The target was a Kazal-like domain-containing protein from Bacteroidota.

Target sequence: MKHIIHPLLLLFLINFGCVKNTEVEETCIDERLIDETMACYMIYAPVCGCNNVTYSNDCIANISGVLNYTEGACEETN

Starting antibody Fv, with the heavy and light chains each numbered sequentially: VH: EVQLVESGGGLVQPGGSLRLSCAASGFTLSDYIMSWVRQAPGKGLEWVSLISIYSPFAYYADSVKGRFTISRDNSKNTLYLQMNSLRAEDTAVYYCARLQGIDNPSGFGVWGQGTLVTVSS VL: DIQMTQSPSSLSASVGDRVTITCQASQDIDDYLNWYQQKPGKAPKLLIYDATTLQTGVPSRFSGSGSGTDFTFTISSLQPEDIATYYCQQMYMLPLTFGQGTKVEIK

Folding the sequences together gives this model.
Amino acid sequence: MKHIIHPLLLLFLINFGCVKNTEVEETCIDERLIDETMACYMIYAPVCGCNNVTYSNDCIANISGVLNYTEGACEETN
Amino acid sequence: EVQLVESGGGLVQPGGSLRLSCAASGFTLSDYIMSWVRQAPGKGLEWVSLISIYSPFAYYADSVKGRFTISRDNSKNTLYLQMNSLRAEDTAVYYCARLQGIDNPSGFGVWGQGTLVTVSS
Amino acid sequence: DIQMTQSPSSLSASVGDRVTITCQASQDIDDYLNWYQQKPGKAPKLLIYDATTLQTGVPSRFSGSGSGTDFTFTISSLQPEDIATYYCQQMYMLPLTFGQGTKVEIK
Repeated sequence: MKHIIHPLLLLFLINFGCVKNTEVEETCIDERLIDETMACYMIYAPVCGCNNVTYSNDCIANISGVLNYTEGACEETN
Repeated sequence: EVQLVESGGGLVQPGGSLRLSCAASGFTLSDYIMSWVRQAPGKGLEWVSLISIYSPFAYYADSVKGRFTISRDNSKNTLYLQMNSLRAEDTAVYYCARLQGIDNPSGFGVWGQGTLVTVSS
Repeated sequence: DIQMTQSPSSLSASVGDRVTITCQASQDIDDYLNWYQQKPGKAPKLLIYDATTLQTGVPSRFSGSGSGTDFTFTISSLQPEDIATYYCQQMYMLPLTFGQGTKVEIK
């Protein structure tokens, strides 16, 4: 029972009919990188994703499709 | 055969520096969390540092933070520990150890035989 | 930091005896607990990971149990080659920490 898949919140905001994809937009989640079948190591060493979601470690962030993350839990916003 | 071989230990004066190397064979080093663990003479095991897989991030015990740097050279399949500002309490056998990897979550399952670092006037 | 406390610090037993070592974590670590054997002059050897799972190639006389904060390591029938120091180690969060060790000797 070592497979803990962090719940993924996939939000792709696509404006059909009003905005064309003429430029590369900065997205945080690449759906092609999501791999819910891979077992990750469980050491808690949090990282903050570019979506401002804290992942328990870099492996979890990677299999969640997160493209960029920094060391440490996300800071609380007030 | 999966193997880790440490080198670079020796006698050094306080305030000096050493770089330890850990050559890995039989597996790809960057697929695993790699770690340094030390054992002072007659004492127990103390975790020193580890390097994660993806970014990667480096993590350190408080006793060595700011003085030691873990790194890896994937082209040489080799892990390093740069030790600066050495102190007498850093005297220990230093082990390189392989920890969890992608799709293989286990403890420290592979260890080198260790290299002795002696910090003495 | 998570402190790991082993008990006893040392023990002496006869060949064939059942040997039990306990390990207590200062906070809940689920089952992220490993056991290592270290013979004099040698590197540690992983015996058990995730509290109960026997590492490949480790004899079945070794076993582990527990979860949360209280863990037990058992040698069902002590053999002469089991003379060693045994360490528990939590894998729950950084910094990774080891118990102080339990030295096992033959009477």

Every structure and outcome here is a computed prediction, and none was tested by experiment.

Heavy F57Q with light M91Y was predicted to render the binder less potent than the starting design, which served as the template. Heavy F57, in CDR-H2, had rested against target V47, D58, Y69, T70 and E71, while light M91, in CDR-L3, had touched target I43. The mutant could not be placed reliably on the target. Glutamine may have covered the broad patch poorly, or tyrosine may have crowded target I43. Neither was kept.

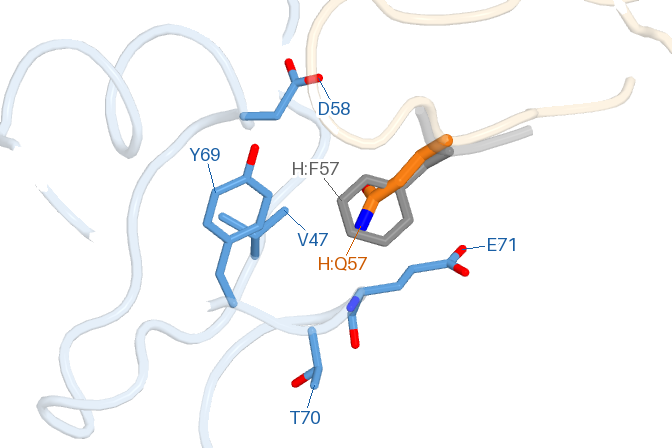
Heavy F57Q beside target V47, D58, Y69, T70 and E71, with the old side chain gray, the new one orange and target residues blue. These views use one predicted model apiece and draw its polar contacts as dashes; the description keeps to bonds found in a majority of the models.

For heavy F57Y with heavy D103F, predicted binding went down. The first mutation added only a hydroxyl to the ring lying on the target V47 and Y69 patch. The second put a bulky ring in CDR-H3, where aspartate had just grazed target A39. No dependable binding mode emerged to show which was responsible, and the template stayed.

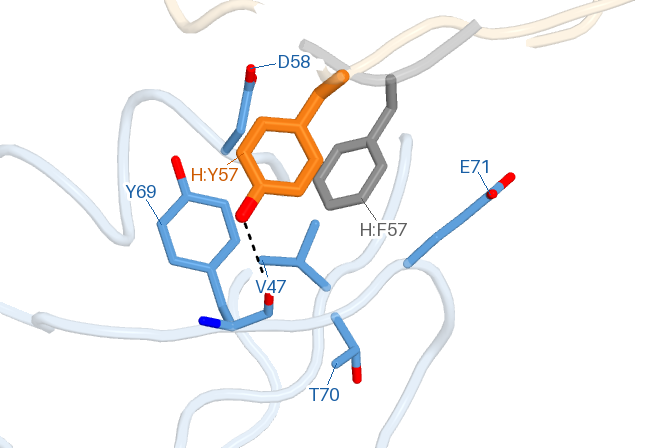
Heavy F57Y beside target V47, D58, Y69, T70 and E71.

With heavy Y54L and heavy S55N introduced into CDR-H2, the computed affinity rose. Heavy Y54 had lain against target D58, C59 and N62, with a backbone hydrogen bond to D58. The leucine instead met target M38, a good hydrophobic partner, while heavy N55 remained peripheral. The binder shifted, and heavy Y59 gained contact with target V47 and hydrogen bonds to the backbone of target A45 and D58. This reseating probably contributed to the gain, and the mutant became the template.

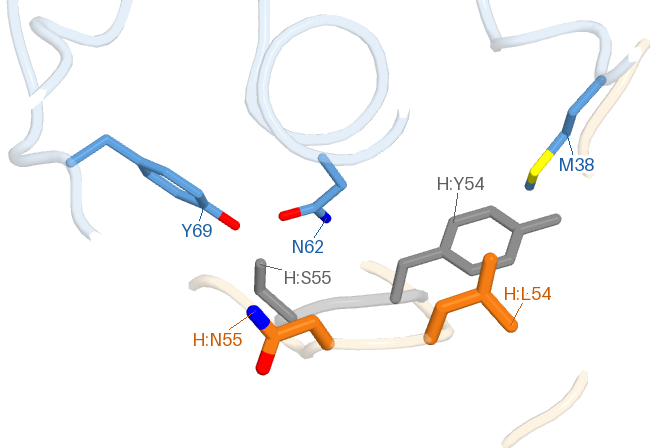
Heavy Y54L and S55N near target M38, N62 and Y69, with the old binder laid onto the new pose.

As a result of heavy L54F and heavy I102P, predicted affinity decreased. The phenylalanine kept target M38 and recovered the old tyrosine's contacts, but heavy Y59 lost what it had just gained, suggesting that a ring at heavy 54 favored the earlier seating. In CDR-H3, heavy I102 had shared a backbone hydrogen bond with target Y41. Proline, which restricts the backbone and lacks an amide hydrogen, lost that bond and only brushed target A39. Both mutations were dropped.

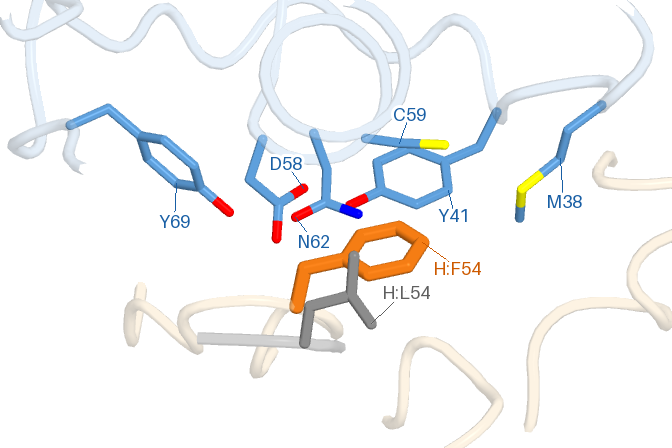
Heavy L54F among target M38, Y41, D58, C59, N62 and Y69, with the old binder laid onto the new pose.

Heavy N104P with light D30R raised the modelled affinity. Neither position, in CDR-H3 and CDR-L1 respectively, touched the target consistently before or after. Elsewhere, heavy I102 settled against target A39 and C40, and heavy Y59 gained a hydrogen bond to target Y41. Proline may have steadied its loop, or arginine may have suited the target's net negative charge. Both entered the template.

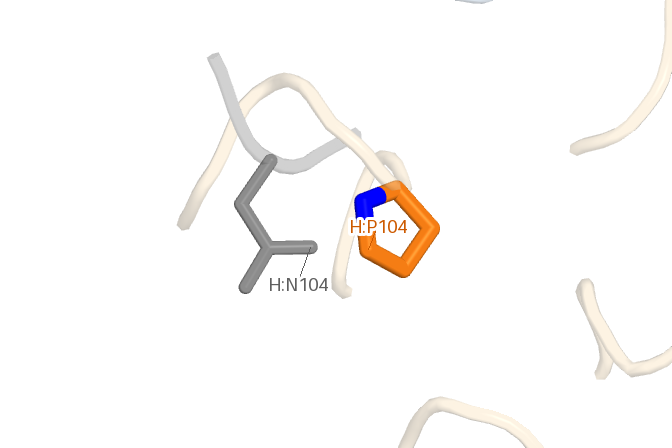
Heavy N104P, with the old binder laid onto the new pose and no target residue close enough to draw.

Swapping in heavy I33Y and heavy I102K left a far weaker predicted binder. Heavy I33, in CDR-H1, had packed against target Y41, and heavy I102 had lain along target A39, C40 and Y41, with a backbone hydrogen bond to M42. The mutant had no well-defined pose. A larger ring and a charged side chain plausibly fitted badly against this mostly nonpolar loop, and neither was retained.

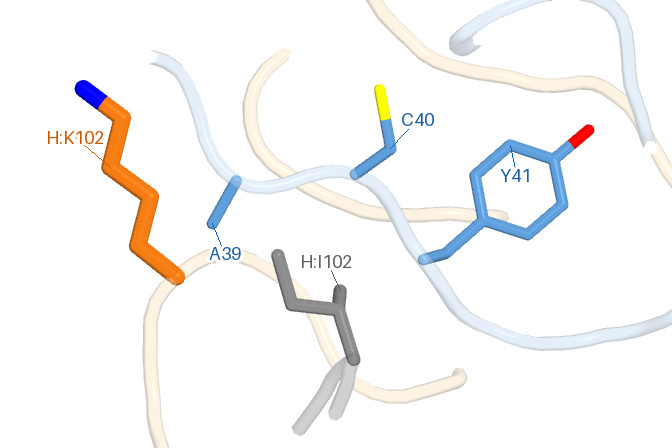
Heavy I102K near target A39, C40 and Y41, with the mutant laid onto the template's pose.

Heavy Y59D with light Y92K was expected to render the binder much less potent. Heavy Y59 had hydrogen-bonded to target Y41, A45 and D58 and packed against A45, V47, D58 and E71. Light Y92, in CDR-L3, had paired backbone to backbone with target Y44. No reliable complex was obtained. Aspartate probably lacked the tyrosine's reach and brought negative charge near target D58 and E71, although the lysine could also have contributed. The template was unchanged.

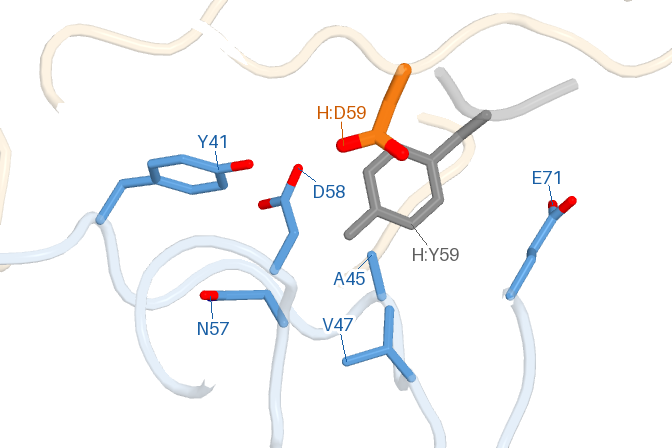
Heavy Y59D beside target Y41, A45, V47, N57, D58 and E71.

For heavy S52N with heavy P105L, predicted binding dropped sharply. Heavy S52, in CDR-H2, had sat against target Y41 and hydrogen-bonded to target D58, while heavy P105, in CDR-H3, had rested on target M42 and I43. The mutant's position was uncertain. Both replacements were larger, so crowding was a possible cause, as was losing proline's rigidity. Both were discarded.

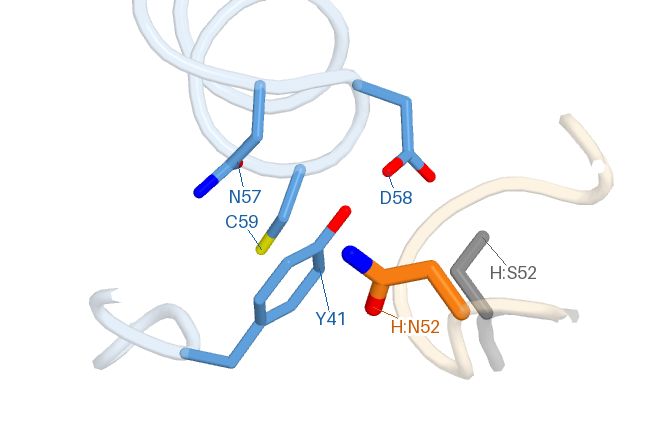
Heavy S52N near target Y41, N57, D58 and C59, with the mutant laid onto the template's pose.

With heavy Y59R and light L96F introduced, the computed affinity fell steeply. Arginine hydrogen-bonded to the backbone of target A45 and P46 and still touched E71, but gave up the tyrosine's links to target Y41, V47 and D58. In CDR-L3, light F96 packed on target I43, which leucine had only grazed, yet light M91 lost its own contact there. Heavy I102 also left target A39, and heavy P105 left target M42. The new contacts apparently could not offset these losses, and the template stood.

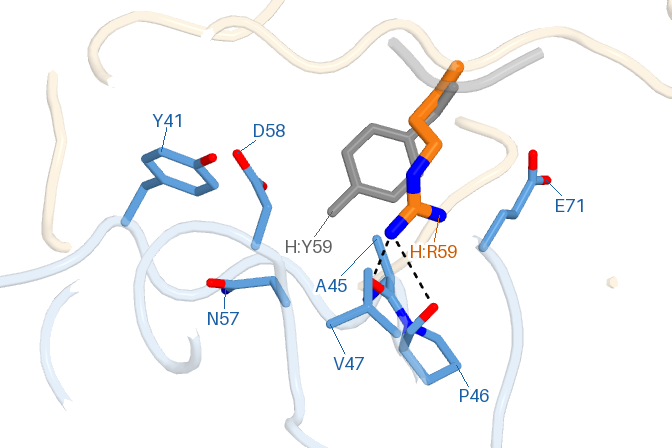
Heavy Y59R beside target Y41, A45, P46, V47, N57, D58 and E71.

As a result of heavy I33V alone, predicted affinity increased. Valine, one carbon smaller, still packed against target Y41. Heavy I53 gained contact with target M38, while heavy Y59 lost its hydrogen bond to target Y41. Together with the earlier tyrosine mutant, this suggested that room at heavy 33 was limited. Valine joined the template.

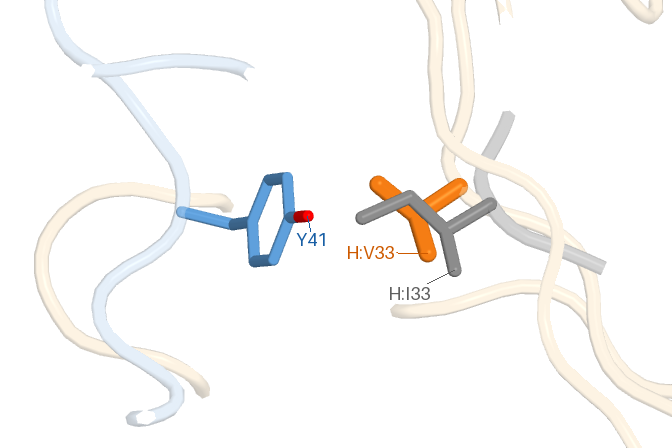
Heavy I33V beside target Y41.

Heavy V33I with heavy N55S greatly lowered the modelled affinity. Both mutations restored starting residues, one against target Y41 and the other where asparagine had lightly touched target N62 and Y69. The mutant found no convincing pose. Undoing the valine's benefit probably played a part, and the asparagine may have mattered more than its faint contacts implied. The template kept heavy V33 and N55.

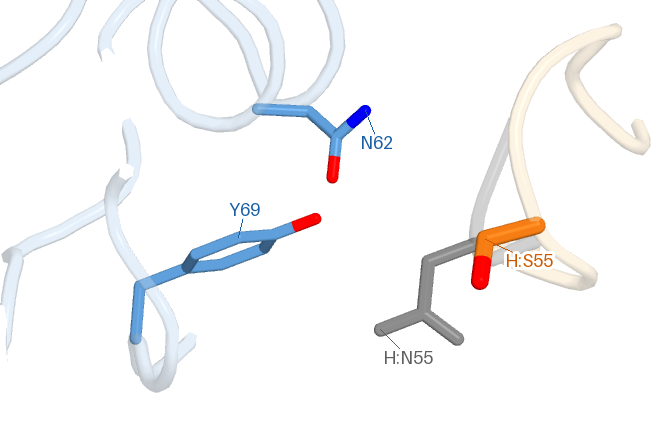
Heavy N55S near target N62 and Y69.

Swapping in heavy L50F and light Y92D left a stronger predicted binder. Heavy L50, in CDR-H2, had scarcely reached target I43, whereas phenylalanine packed against both target Y41 and I43, perhaps filling spare space. Light D92 kept the backbone hydrogen bond to target Y44, which needed no ring. In CDR-H3, heavy D103, P104 and P105 gained contact with target A39, M42 and C40 respectively, although heavy S52, I53 and Y59 lost some packing. Both mutations were carried forward.

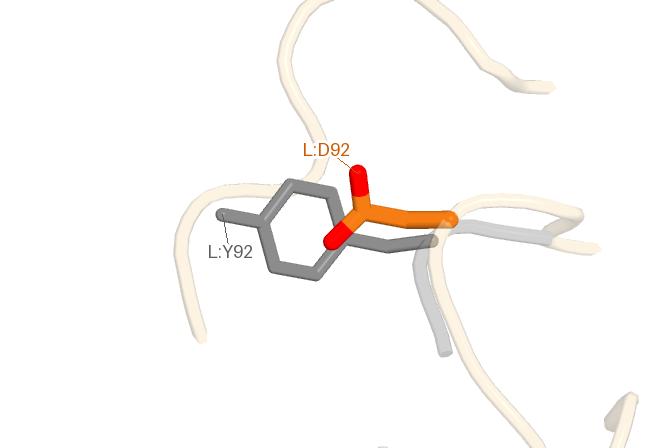
Light Y92D, with no target residue close enough to draw.

Heavy I53V with heavy I102E was predicted to render the binder less potent. In this template neither isoleucine held a steady target contact, and neither replacement made one, so the contacts did not explain the decline. Glutamate may have been unwelcome near an acidic target. Neither mutation was adopted.

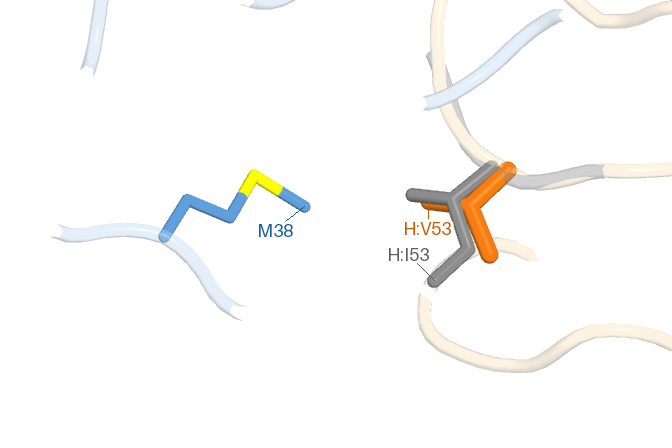
Heavy I53V near target M38.

For heavy A58T, predicted binding stayed about the same. Although it lay between heavy F57 and Y59 in CDR-H2, neither alanine nor threonine engaged the target, which probably explained the tolerance. The template kept alanine.

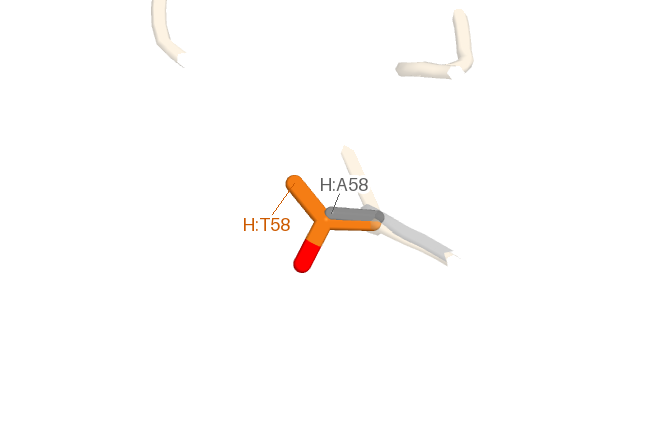
Heavy A58T, with no target residue close enough to draw.

With heavy P104T and light D92R introduced, the computed affinity fell. Light R92 preserved the backbone bond to target Y44, but threonine lost the proline's contact with target M42. Heavy D103 also left target A39, and heavy P105 left target C40 and Y41, suggesting a loosened CDR-H3. Heavy N55 gained hydrogen bonds to target N62 and Y69, and heavy Q100 reached target Y41, apparently without compensating. Both mutations were set aside.

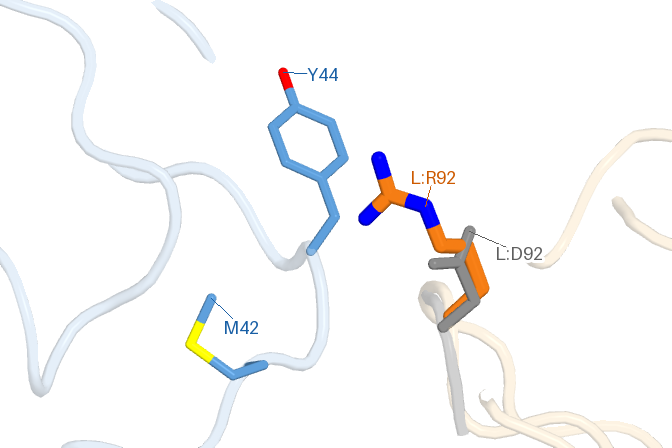
Light D92R near target M42 and Y44.

The best design overall carried heavy I33V, L50F, Y54L, S55N and N104P with light D30R and Y92D. It was predicted to bind far better than the start, with a confidently modelled interface.

Final sequence: VH: EVQLVESGGGLVQPGGSLRLSCAASGFTLSDYVMSWVRQAPGKGLEWVSFISILNPFAYYADSVKGRFTISRDNSKNTLYLQMNSLRAEDTAVYYCARLQGIDPPSGFGVWGQGTLVTVSS VL: DIQMTQSPSSLSASVGDRVTITCQASQDIRDYLNWYQQKPGKAPKLLIYDATTLQTGVPSRFSGSGSGTDFTFTISSLQPEDIATYYCQQMDMLPLTFGQGTKVEIK

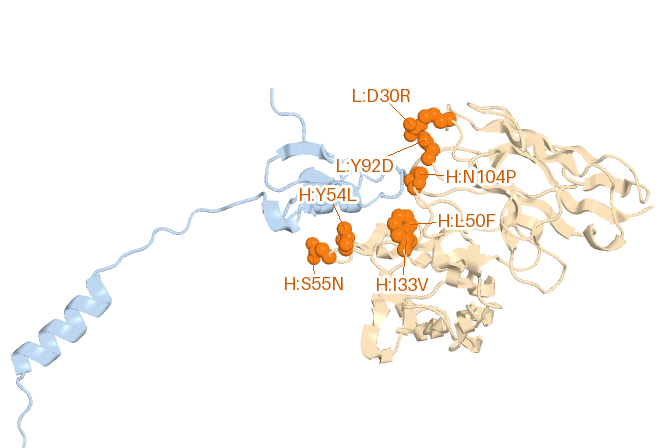
The final complex, with the target pale blue, the binder pale orange and side chains differing from the start as orange spheres.

The predictions favored close, largely nonpolar packing along the target loop from M38 to A45. Target Y41 was best served by a small hydrophobic side chain at heavy 33 and an aromatic one at heavy 50. Target I43 was covered by heavy F50 and light M91, L94 and L96, while prolines at heavy 104 and 105 lay along target C40 to M42. Target Y44 paired with the backbone of light D92 and L94, and at light 92 that bond survived very different side chains.

Around target D58, the favored arrangement was a small hydrogen-bonding serine at heavy 52, phenylalanine at heavy 57 and tyrosine at heavy 59. Leucine at heavy 54 reached target M38 and N62, with asparagine beside it at heavy 55, and heavy framework K65 formed a salt bridge with target E71.

The predictions argued against extra bulk at heavy 33 or 52, a ring at heavy 54, replacing heavy F57 or either CDR-H3 proline, and charge at heavy 59 or 102. Only the benefit of heavy I33V was shown in isolation, so the other preferences remained inferences from paired mutations and modelled contacts.